# Shaping a nanobody against ribosomal protein bS16

The target is small ribosomal subunit protein bS16 from Candidatus Tremblaya phenacola: MLTIRFTRRGARNIPFYNIVVADSRSKRDGKFIEKIGFYEPINKAIMVDTERLGFWVSSGALASCAVLKVIKRLRVKHGSQLGNNND

The starting binder is a nanobody: DVQLVESGGGLVQAGGSLRVSCAASGRTISRYDMGWFRQAPGKEREFVAAILWLGGPTYYADSVKGRFTISRDSAKNTVYLQMNSLKPEDTAVYYCAAENPGRGGELDEEGGYAYWGQGTQVTVSS

Structure prediction before any mutation:
């Protein structure tokens, strides 16, 4: 099963997270299939490639709760409809 | 396959400035984390700076912070390292590096990168 989740990419005491598509059996910081965004907590910077997100979701990938919160913030900011009813 | 070629190295006086470049071919670098490392004679290769993908943040080793600036020109598929207020301790071969797609790793370690250039010599005279 494919998941959409955060993976750490920072350095010593530098928090930075990529949003990746990975097999659910892969370790959190292990192999992944594709980077589709990032989250930088210090600057509150968020980027999500919505075209790639849409592709992977339509292919059956399941987003983690943490990633869903980030996606929800982007939808509210841009005024678009909710991503799904189970949100 | 990505090939990385550094250029712009040379001899510069202490306190001077120099910009080194890393031209990439084979793949577009805008979706990759890119880094600069350096190796002085008799020392281990050390992290200098990194620029994360898609206009993400930049990171610097403490020894160069405030003096060096990493940047990317996606249209030219090139990464730059602007080095100001150069010191003799900055003398080294400077290497450009590109991340290992599909794998994690620490940004400030060699293991976080899979592709490397041949290096360009920067010499800072006292």
């Amino acid at each position: 099963m494919l998941t959409i989740r955060f993976t750490r990419r920072g350095a010593r005491n530098i928090p930075f997270y990529n949003i990746v598509v990975a097999d659910s059996r892969s370790k959190r910081d292990g192999k992944f299939i594709e980077k589709i965004g990032f989250y930088e907590p210090i600057n509150k910077a968020i980027m999500v490639d919505t075209e790639r997100l849409g592709f992977w979701v339509s292919s059956g990938a399941l987003a983690s709760c943490a990633v869903l919160k980030v996606i929800k913030r982007l939808r509210v900011k841009h005024g678009s409809q909710l991503g799904n009813n189970n949100d | 396959d990505v090939q990385l070629v550094e250029s712009g190295g040379g001899l510069v006086q202490a306190g001077g400035s120099l910009r080194v470049s890393c031209a990439a071919s084979g793949r577009t670098i805008s979706r990759y984390d890119m880094g600069w490392f350096r190796q002085a004679p008799g020392k281990e290769r050390e992290f200098v700076a990194a620029i994360l993908w898609l206009g993400g943040p930049t990171y610097y080793a403490d020894s160069v912070k405030g003096r060096f600036t990493i940047s990317r020109d996606s249209a030219k598929n090139t990464v730059y390292l602007q080095m100001n207020s150069l010191k003799p301790e900055d003398t080294a071969v400077y290497y450009c590096a590109a991340e290992n797609p599909g794998r994690g790793g620490e940004l400030d370690e060699e293991g976080g990168y899979a592709y490397w250039g041949q290096g360009t010599q920067v010499t800072v005279s006292s």

The site spans strands and loops of the target. It includes the basic residues R8, R9 and K35, the acidic E40 and D49, and nonpolar side chains such as I14, F16 and M47. The nanobody meets it with all three binding loops, CDR1, CDR2 and CDR3. Residues are numbered sequentially along each chain, not by an antibody scheme.

All structures and binding effects described here are computed predictions rather than measurements. Each variant is made from the best design so far and compared with it.

## 1. D33->E + W53->T + Y59->G

Binder D33, in CDR1, forms salt bridges with target R9 and K35. In CDR2, W53 hydrogen-bonds to target N18 and rests on K35, I36 and G37, while Y59 touches target I14.

The variant is a far poorer predicted binder and is dropped. It has no reliable modelled position on the target. Losing two aromatic rings and lengthening the acid could each disturb the fit, but their effects cannot be separated.

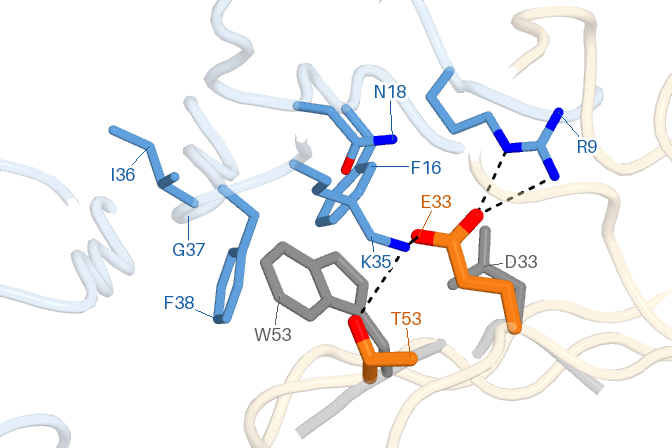
D33->E and W53->T near target R9, N18 and K35, with old side chains in gray, new ones in orange and target residues in blue. Only one of the repeated predictions is pictured each time, with dashes for its possible hydrogen bonds; the text goes by what most predictions agree on, which may be fewer bonds.

## 2. R31->L

The binder's R31, in CDR1, pairs its positive charge with target D49. Leucine is shorter and uncharged.

This single swap makes a much poorer predicted binder, so arginine stays. The complex can no longer be modelled with confidence, which suggests that the salt bridge helps hold the nanobody in place.

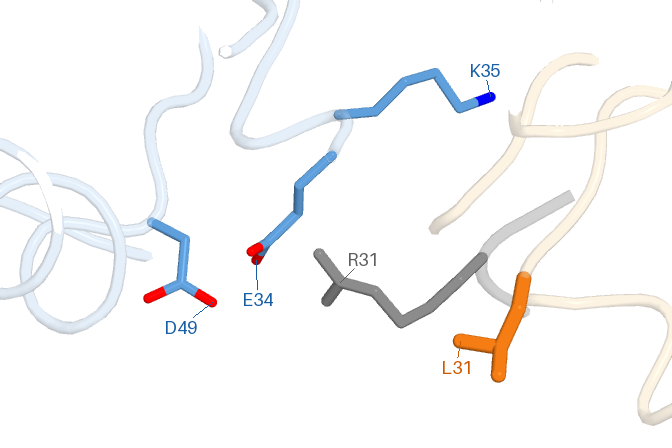
R31->L beside target E34, K35 and D49.

## 3. Y59->L

Binder Y59 lays its aromatic side chain against target I14.

The variant is neither a better nor a poorer predicted binder to any clear degree, and the starting design is retained. Leucine still touches I14, and binder E106 gains a hydrogen bond to the backbone of target A11. The I14 contact apparently needs no aromatic ring.

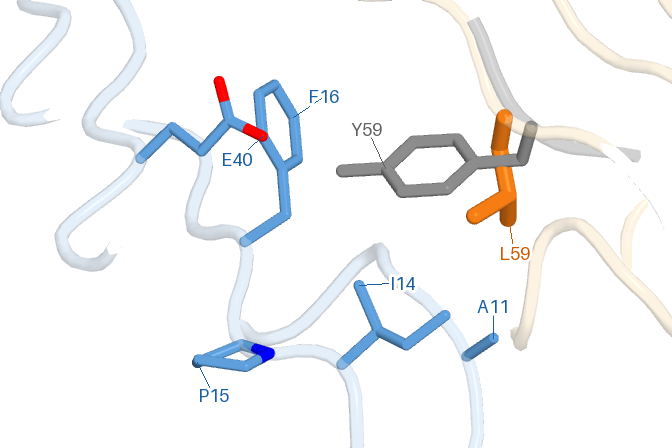
Y59->L with target I14, F16 and E40.

## 4. L54->W + G102->N

In the binder's CDR2, L54 contacts target M47. In CDR3, G102 shares a backbone hydrogen bond with target F32.

Together the swaps give a better predicted binder, which becomes the best design so far. Tryptophan spreads across target M47, V48 and D49. Asparagine keeps the backbone bond and adds hydrogen bonds to the backbone of target F32 and I33. Broader packing, added polar contacts or both may account for the gain.

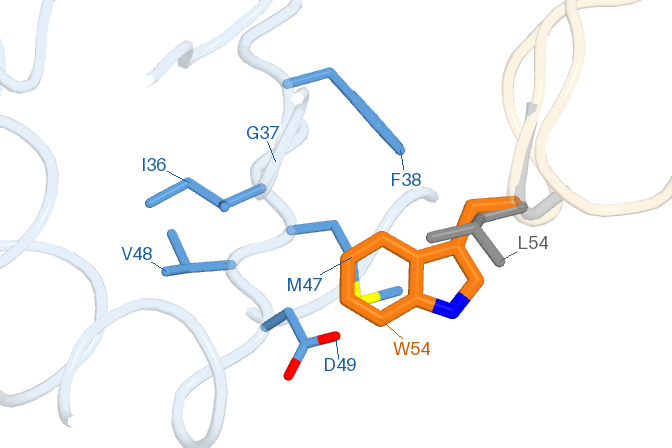
L54->W beside target M47, V48 and D49.

## 5. D33->N + E99->L + G112->K

Binder D33 and the CDR3 residue E99 each form salt bridges with target R9 and K35. The backbone of binder G112 also hydrogen-bonds to R9.

The result is a far poorer predicted binder and is discarded. No dependable arrangement of the complex emerges. The likely cause is electrostatic, since the swaps remove two negative charges and add a positive one near two basic target residues.

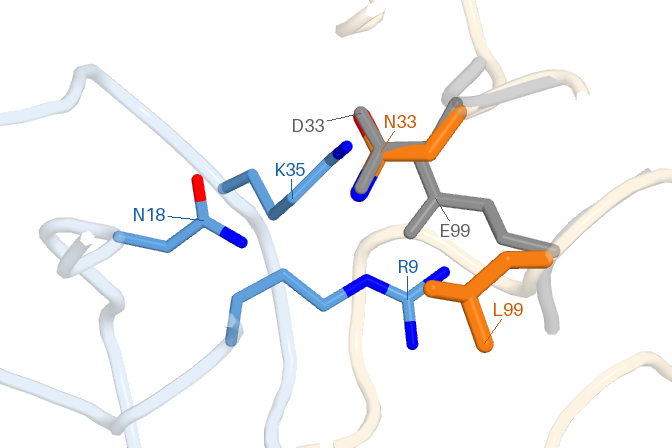
D33->N and E99->L, laid onto the earlier design's pose, near target R9, N18 and K35.

## 6. R103->H + E106->K + L107->F

All three positions lie in the binder's CDR3. R103 only grazes target G30, K31 and F32, E106 forms a salt bridge with target R8, and L107 meets target G10 through packing and a backbone hydrogen bond.

This variant is a better predicted binder, and all three swaps are carried forward. Histidine settles against target G30 and K31. Phenylalanine covers target R9, G10, A11 and I14, and its backbone bond shifts to R9. Lysine gives up the salt bridge and makes little contact. The added packing plausibly outweighs that loss.

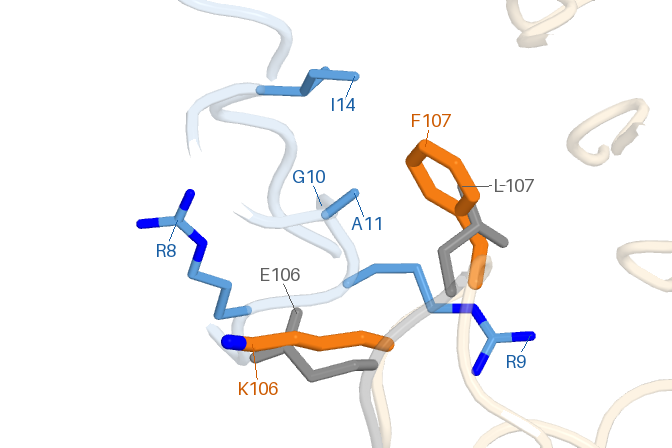
L107->F and E106->K with target R8, R9, G10, A11 and I14.

## 7. W54->F + K106->L

Binder W54 spans target M47, V48 and D49, while binder K106 merely brushes target R9, G10 and A11.

The pair yields a poorer predicted binder and is not kept. Phenylalanine reaches only M47. Leucine lies against G10 and A11, and binder R31 and F107 gain backbone hydrogen bonds. These additions may fail to replace tryptophan's wider coverage, though leucine could carry a cost of its own.

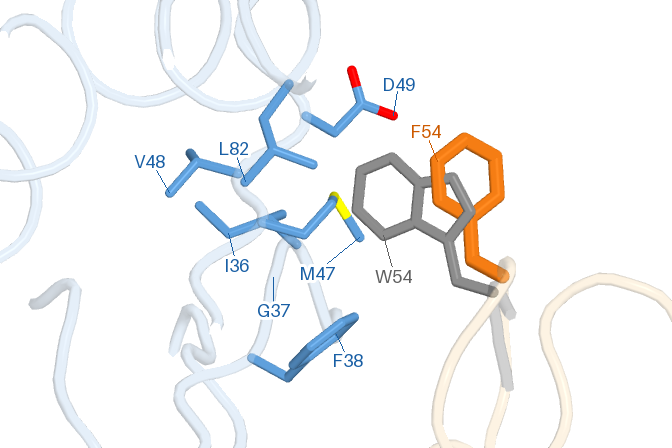
W54->F near target M47, V48 and D49.

## 8. D33->Q

Binder D33 rests against target R9 and pairs its charge with both R9 and K35. Glutamine is longer and neutral.

A much poorer predicted binder results, so aspartate remains. Glutamine still touches R9 and hydrogen-bonds to target R9 and N18, but both salt bridges disappear, as does the bond from binder W53 to N18. Neutral hydrogen bonds seem a poor substitute for a short acid here.

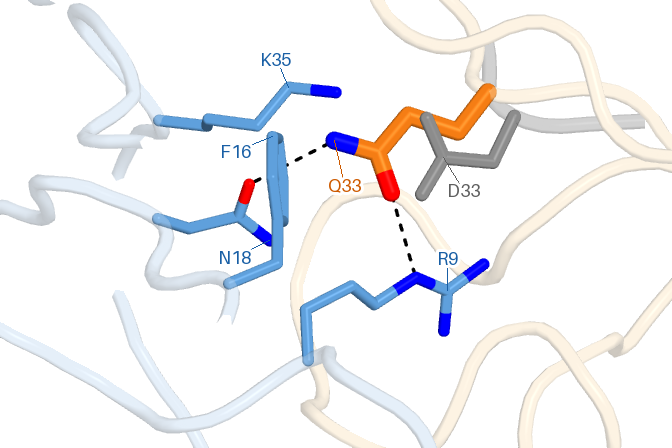
D33->Q among target R9, F16, N18 and K35.

## 9. G112->T

Late in CDR3, binder G112 hydrogen-bonds through its backbone to target R9. Threonine adds a small, branched side chain.

The swap produces a better predicted binder and joins the best design so far. Threonine loses that bond and hardly contacts R9. Elsewhere, the backbone of binder H103 gains a bond to R9, binder K106 settles on target A11, and binder D33 loses its packing against R9 while keeping its salt bridges. The benefit may be indirect, with threonine restricting the shape of the loop.

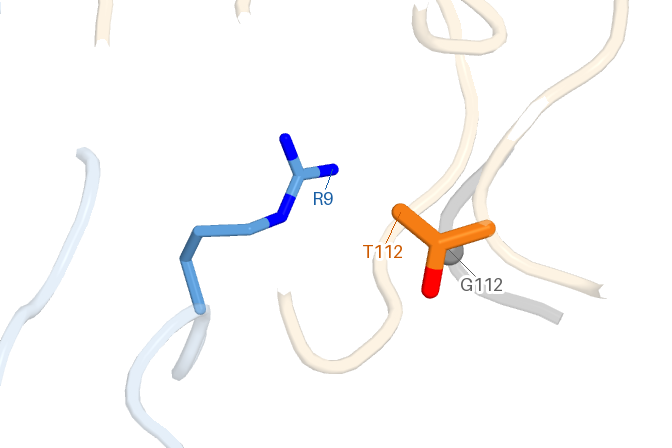
G112->T beside target R9.

## 10. G105->D

Binder G105, another CDR3 glycine, also offers a backbone hydrogen bond to target R9.

With aspartate, the nanobody is a far poorer predicted binder, and glycine is retained. The bond to R9 survives, and binder Y59 gains one to target E40. However, binder G104 loses its backbone bond with target G30, and binder F107 stops packing against R9. The new side chain probably distorts the loop, even though its charge complements arginine.

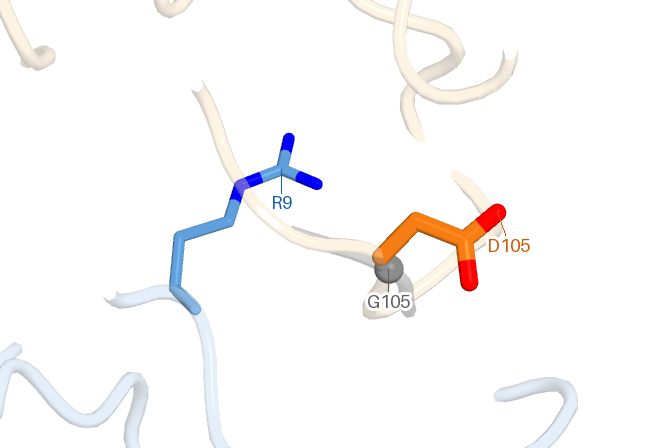
G105->D beside target R9.

## 11. W53->I + P101->L + G105->Y

Binder W53 hydrogen-bonds to target N18 and covers the strand from K35 to F38. Binder P101 lightly touches target F32, and binder G105 bonds to target R9.

This combination is a much poorer predicted binder and is set aside. Its placement on the target is uncertain. Isoleucine lacks tryptophan's broad ring and side-chain hydrogen bond donor, while replacing a proline and a glycine may reshape CDR3.

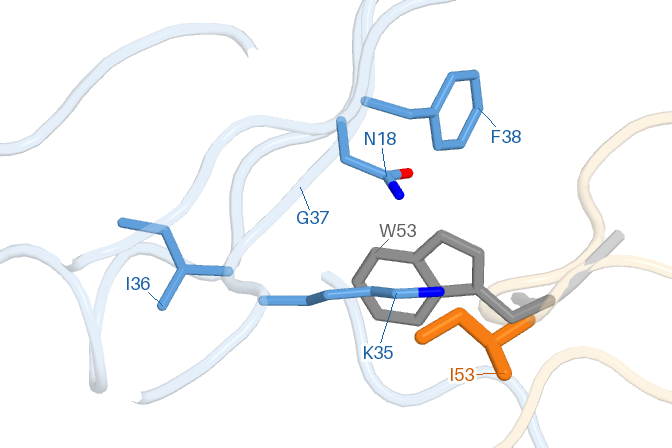
W53->I with target N18 and K35 through F38.

## 12. E99->D + K106->V

Binder E99 forms salt bridges with target R9 and K35, and binder K106 now lies against target G10 and A11.

The variant proves a poorer predicted binder, so neither swap is kept. Aspartate preserves both bridges, and valine contacts target R9, G10 and A11. These contacts do not explain the decline.

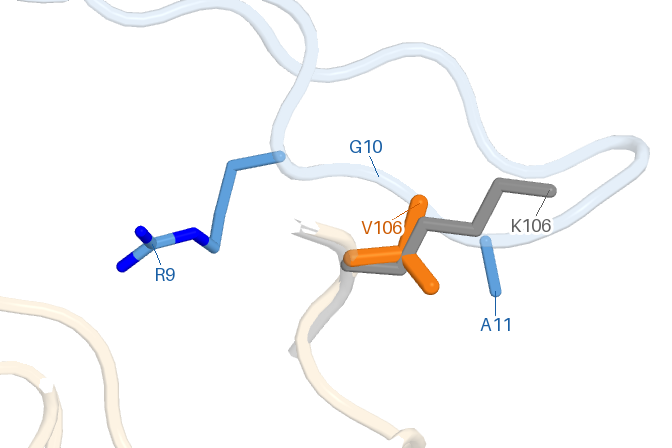
K106->V near target R9, G10 and A11.

## 13. L52->Q + P57->I + E99->Y

In the binder's CDR2, L52 and P57 both press against target F16, with P57 also reaching target E40. Binder E99 pairs with target R9 and K35.

The swaps leave a far poorer predicted binder and are dropped. There is no trustworthy model of the complex. Losing the acid, disturbing the nonpolar contact with F16, or both could be responsible.

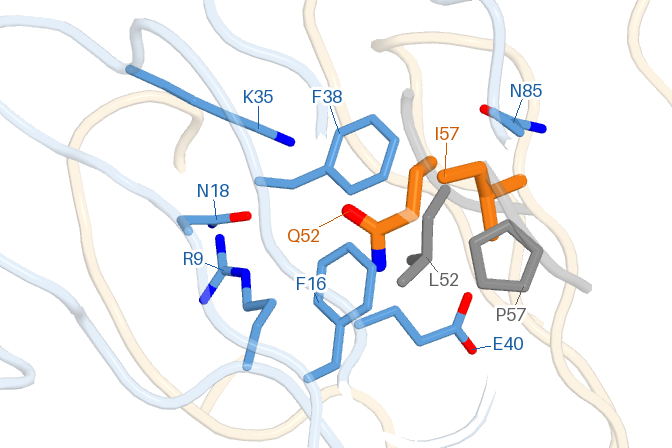
P57->I and L52->Q around target F16, F38 and E40.

## 14. L52->P

Binder L52 makes a hydrophobic contact with target F16. Proline is also nonpolar, but its ring closes onto the backbone.

This too is a much poorer predicted binder, and leucine stays. Proline still touches F16, yet binder P57, W54 and F107 lose their packing against target F16, V48 and I14, respectively. A constrained backbone likely shifts CDR2 and alters how the nanobody sits.

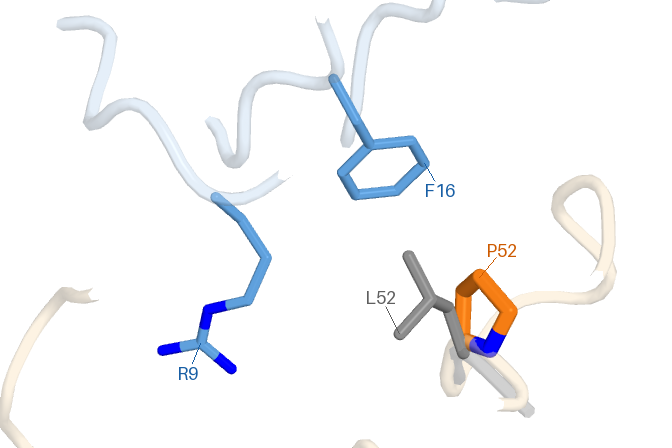
L52->P with target R9 and F16.

## 15. R31->M + G55->S + Y59->F

Binder R31 pairs with target D49. In CDR2, G55 has no consistent target contact, and Y59 touches target I14.

The outcome is a poorer predicted binder, which is not carried forward. Methionine only skims target K35, serine skims target F38, and phenylalanine keeps the I14 contact. The salt bridge is gone, and binder W54 loses its hold on target V48 and D49. Removing arginine is the likeliest cause, given variant 2, although the penalty here is smaller.

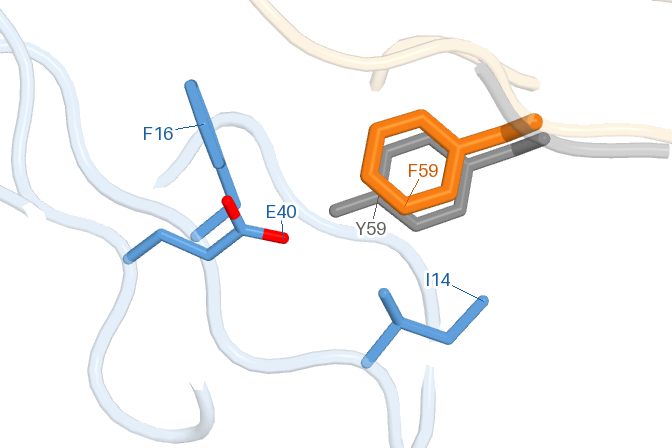
Y59->F near target I14, F16 and E40.

## 16. H103->I + F107->L

Binder H103 lies against target G30 and K31, and binder F107 covers target R9, G10, A11 and I14. Both hydrogen-bond to R9 through their backbones.

Replacing them gives a far poorer predicted binder, so both rings stay. Isoleucine makes only glancing contacts. Leucine covers just R9 and G10, and its backbone bond returns to G10. As in variant 6, rings seem to suit these target loops, though neither position is tested alone.

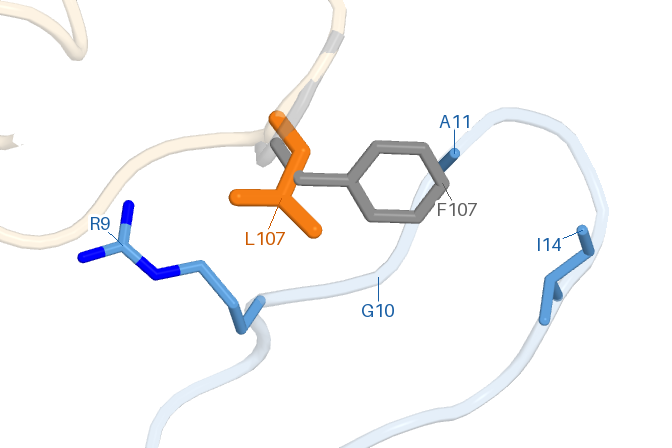
F107->L beside target R9, G10, A11 and I14.

## 17. Y59->I + E99->Q

Binder Y59 contacts target I14, and binder E99 bridges to target R9 and K35. Glutamine resembles glutamate in size but has no charge.

The variant is a much poorer predicted binder and is discarded. Isoleucine keeps the I14 contact, while glutamine touches R9 and hydrogen-bonds to K35. Binder T112 gains a bond to R9, but binder W53 and H103 lose theirs to target N18 and R9. Since position 59 tolerates leucine, the missing charge is the more probable cause.

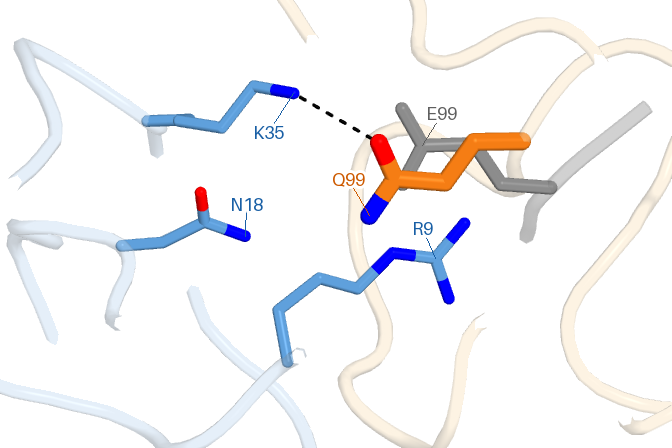
E99->Q among target R9, N18 and K35.

## 18. G56->S + P57->L + G104->R

In the binder's CDR2, G56 grazes target F38, and P57 rests on target F16 and E40. In CDR3, G104 shares a backbone hydrogen bond with target G30.

These swaps make a far poorer predicted binder and are not kept. Serine has no lasting contact, and leucine touches F16 and F38. Arginine trades the G30 bond for one to the backbone of target R28 and contacts target T7 and R28, but sits close to the positive target R5. Despite new hydrogen bonds from binder Y59 and F107, binder W53 loses target N18 and G37, and binder W54 loses target V48. Charge repulsion and altered loop shapes may both contribute.

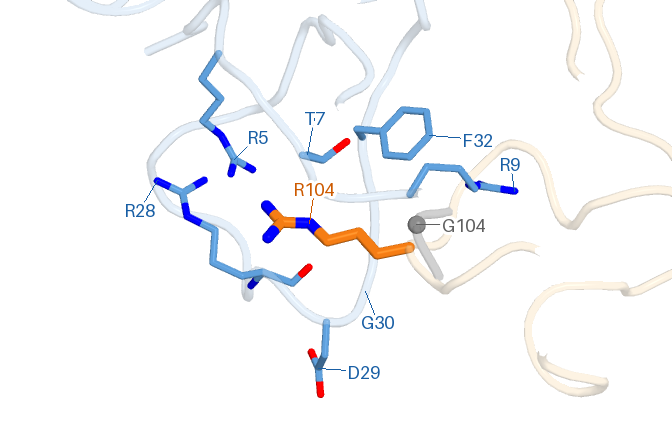
G104->R near target R5, T7, R28 and G30.

## The best design and what the target wants

The best design overall is a far better predicted binder than the start and carries L54->W + G102->N + R103->H + E106->K + L107->F + G112->T.

Its sequence is: DVQLVESGGGLVQAGGSLRVSCAASGRTISRYDMGWFRQAPGKEREFVAAILWWGGPTYYADSVKGRFTISRDSAKNTVYLQMNSLKPEDTAVYYCAAENPNHGGKFDEEGTYAYWGQGTQVTVSS

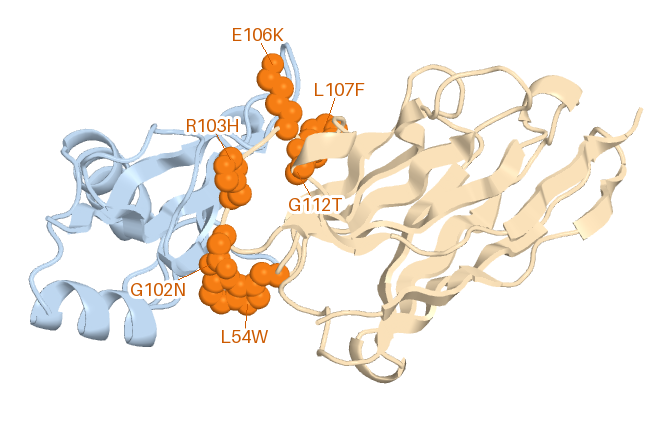
The final complex, with the target in pale blue, the binder in pale orange and side chains that differ from the start as orange spheres.

The predictions favor matched charges: binder D33 and E99 facing target R9 and K35, and binder R31 facing target D49. The salt bridge to target R8 appears dispensable.

They also favor broad rings, although this evidence comes from combined swaps. Binder W53 covers target K35 to F38, W54 covers target M47 to D49, H103 meets target G30 and K31, and F107 spans target R9 to A11 and I14. Binder L52 and P57 supply nonpolar contact with target F16, while binder position 59 accepts tyrosine or leucine against I14.

In CDR3, the favored design bonds to the target backbone through N102 and G104, keeps glycine at 105 and has threonine at 112. The predictions argue against neutralizing binder positions 31, 33 or 99, shrinking or removing the rings at 53, 54, 103 and 107, placing proline at 52, or adding charged or bulky side chains at 104 and 105.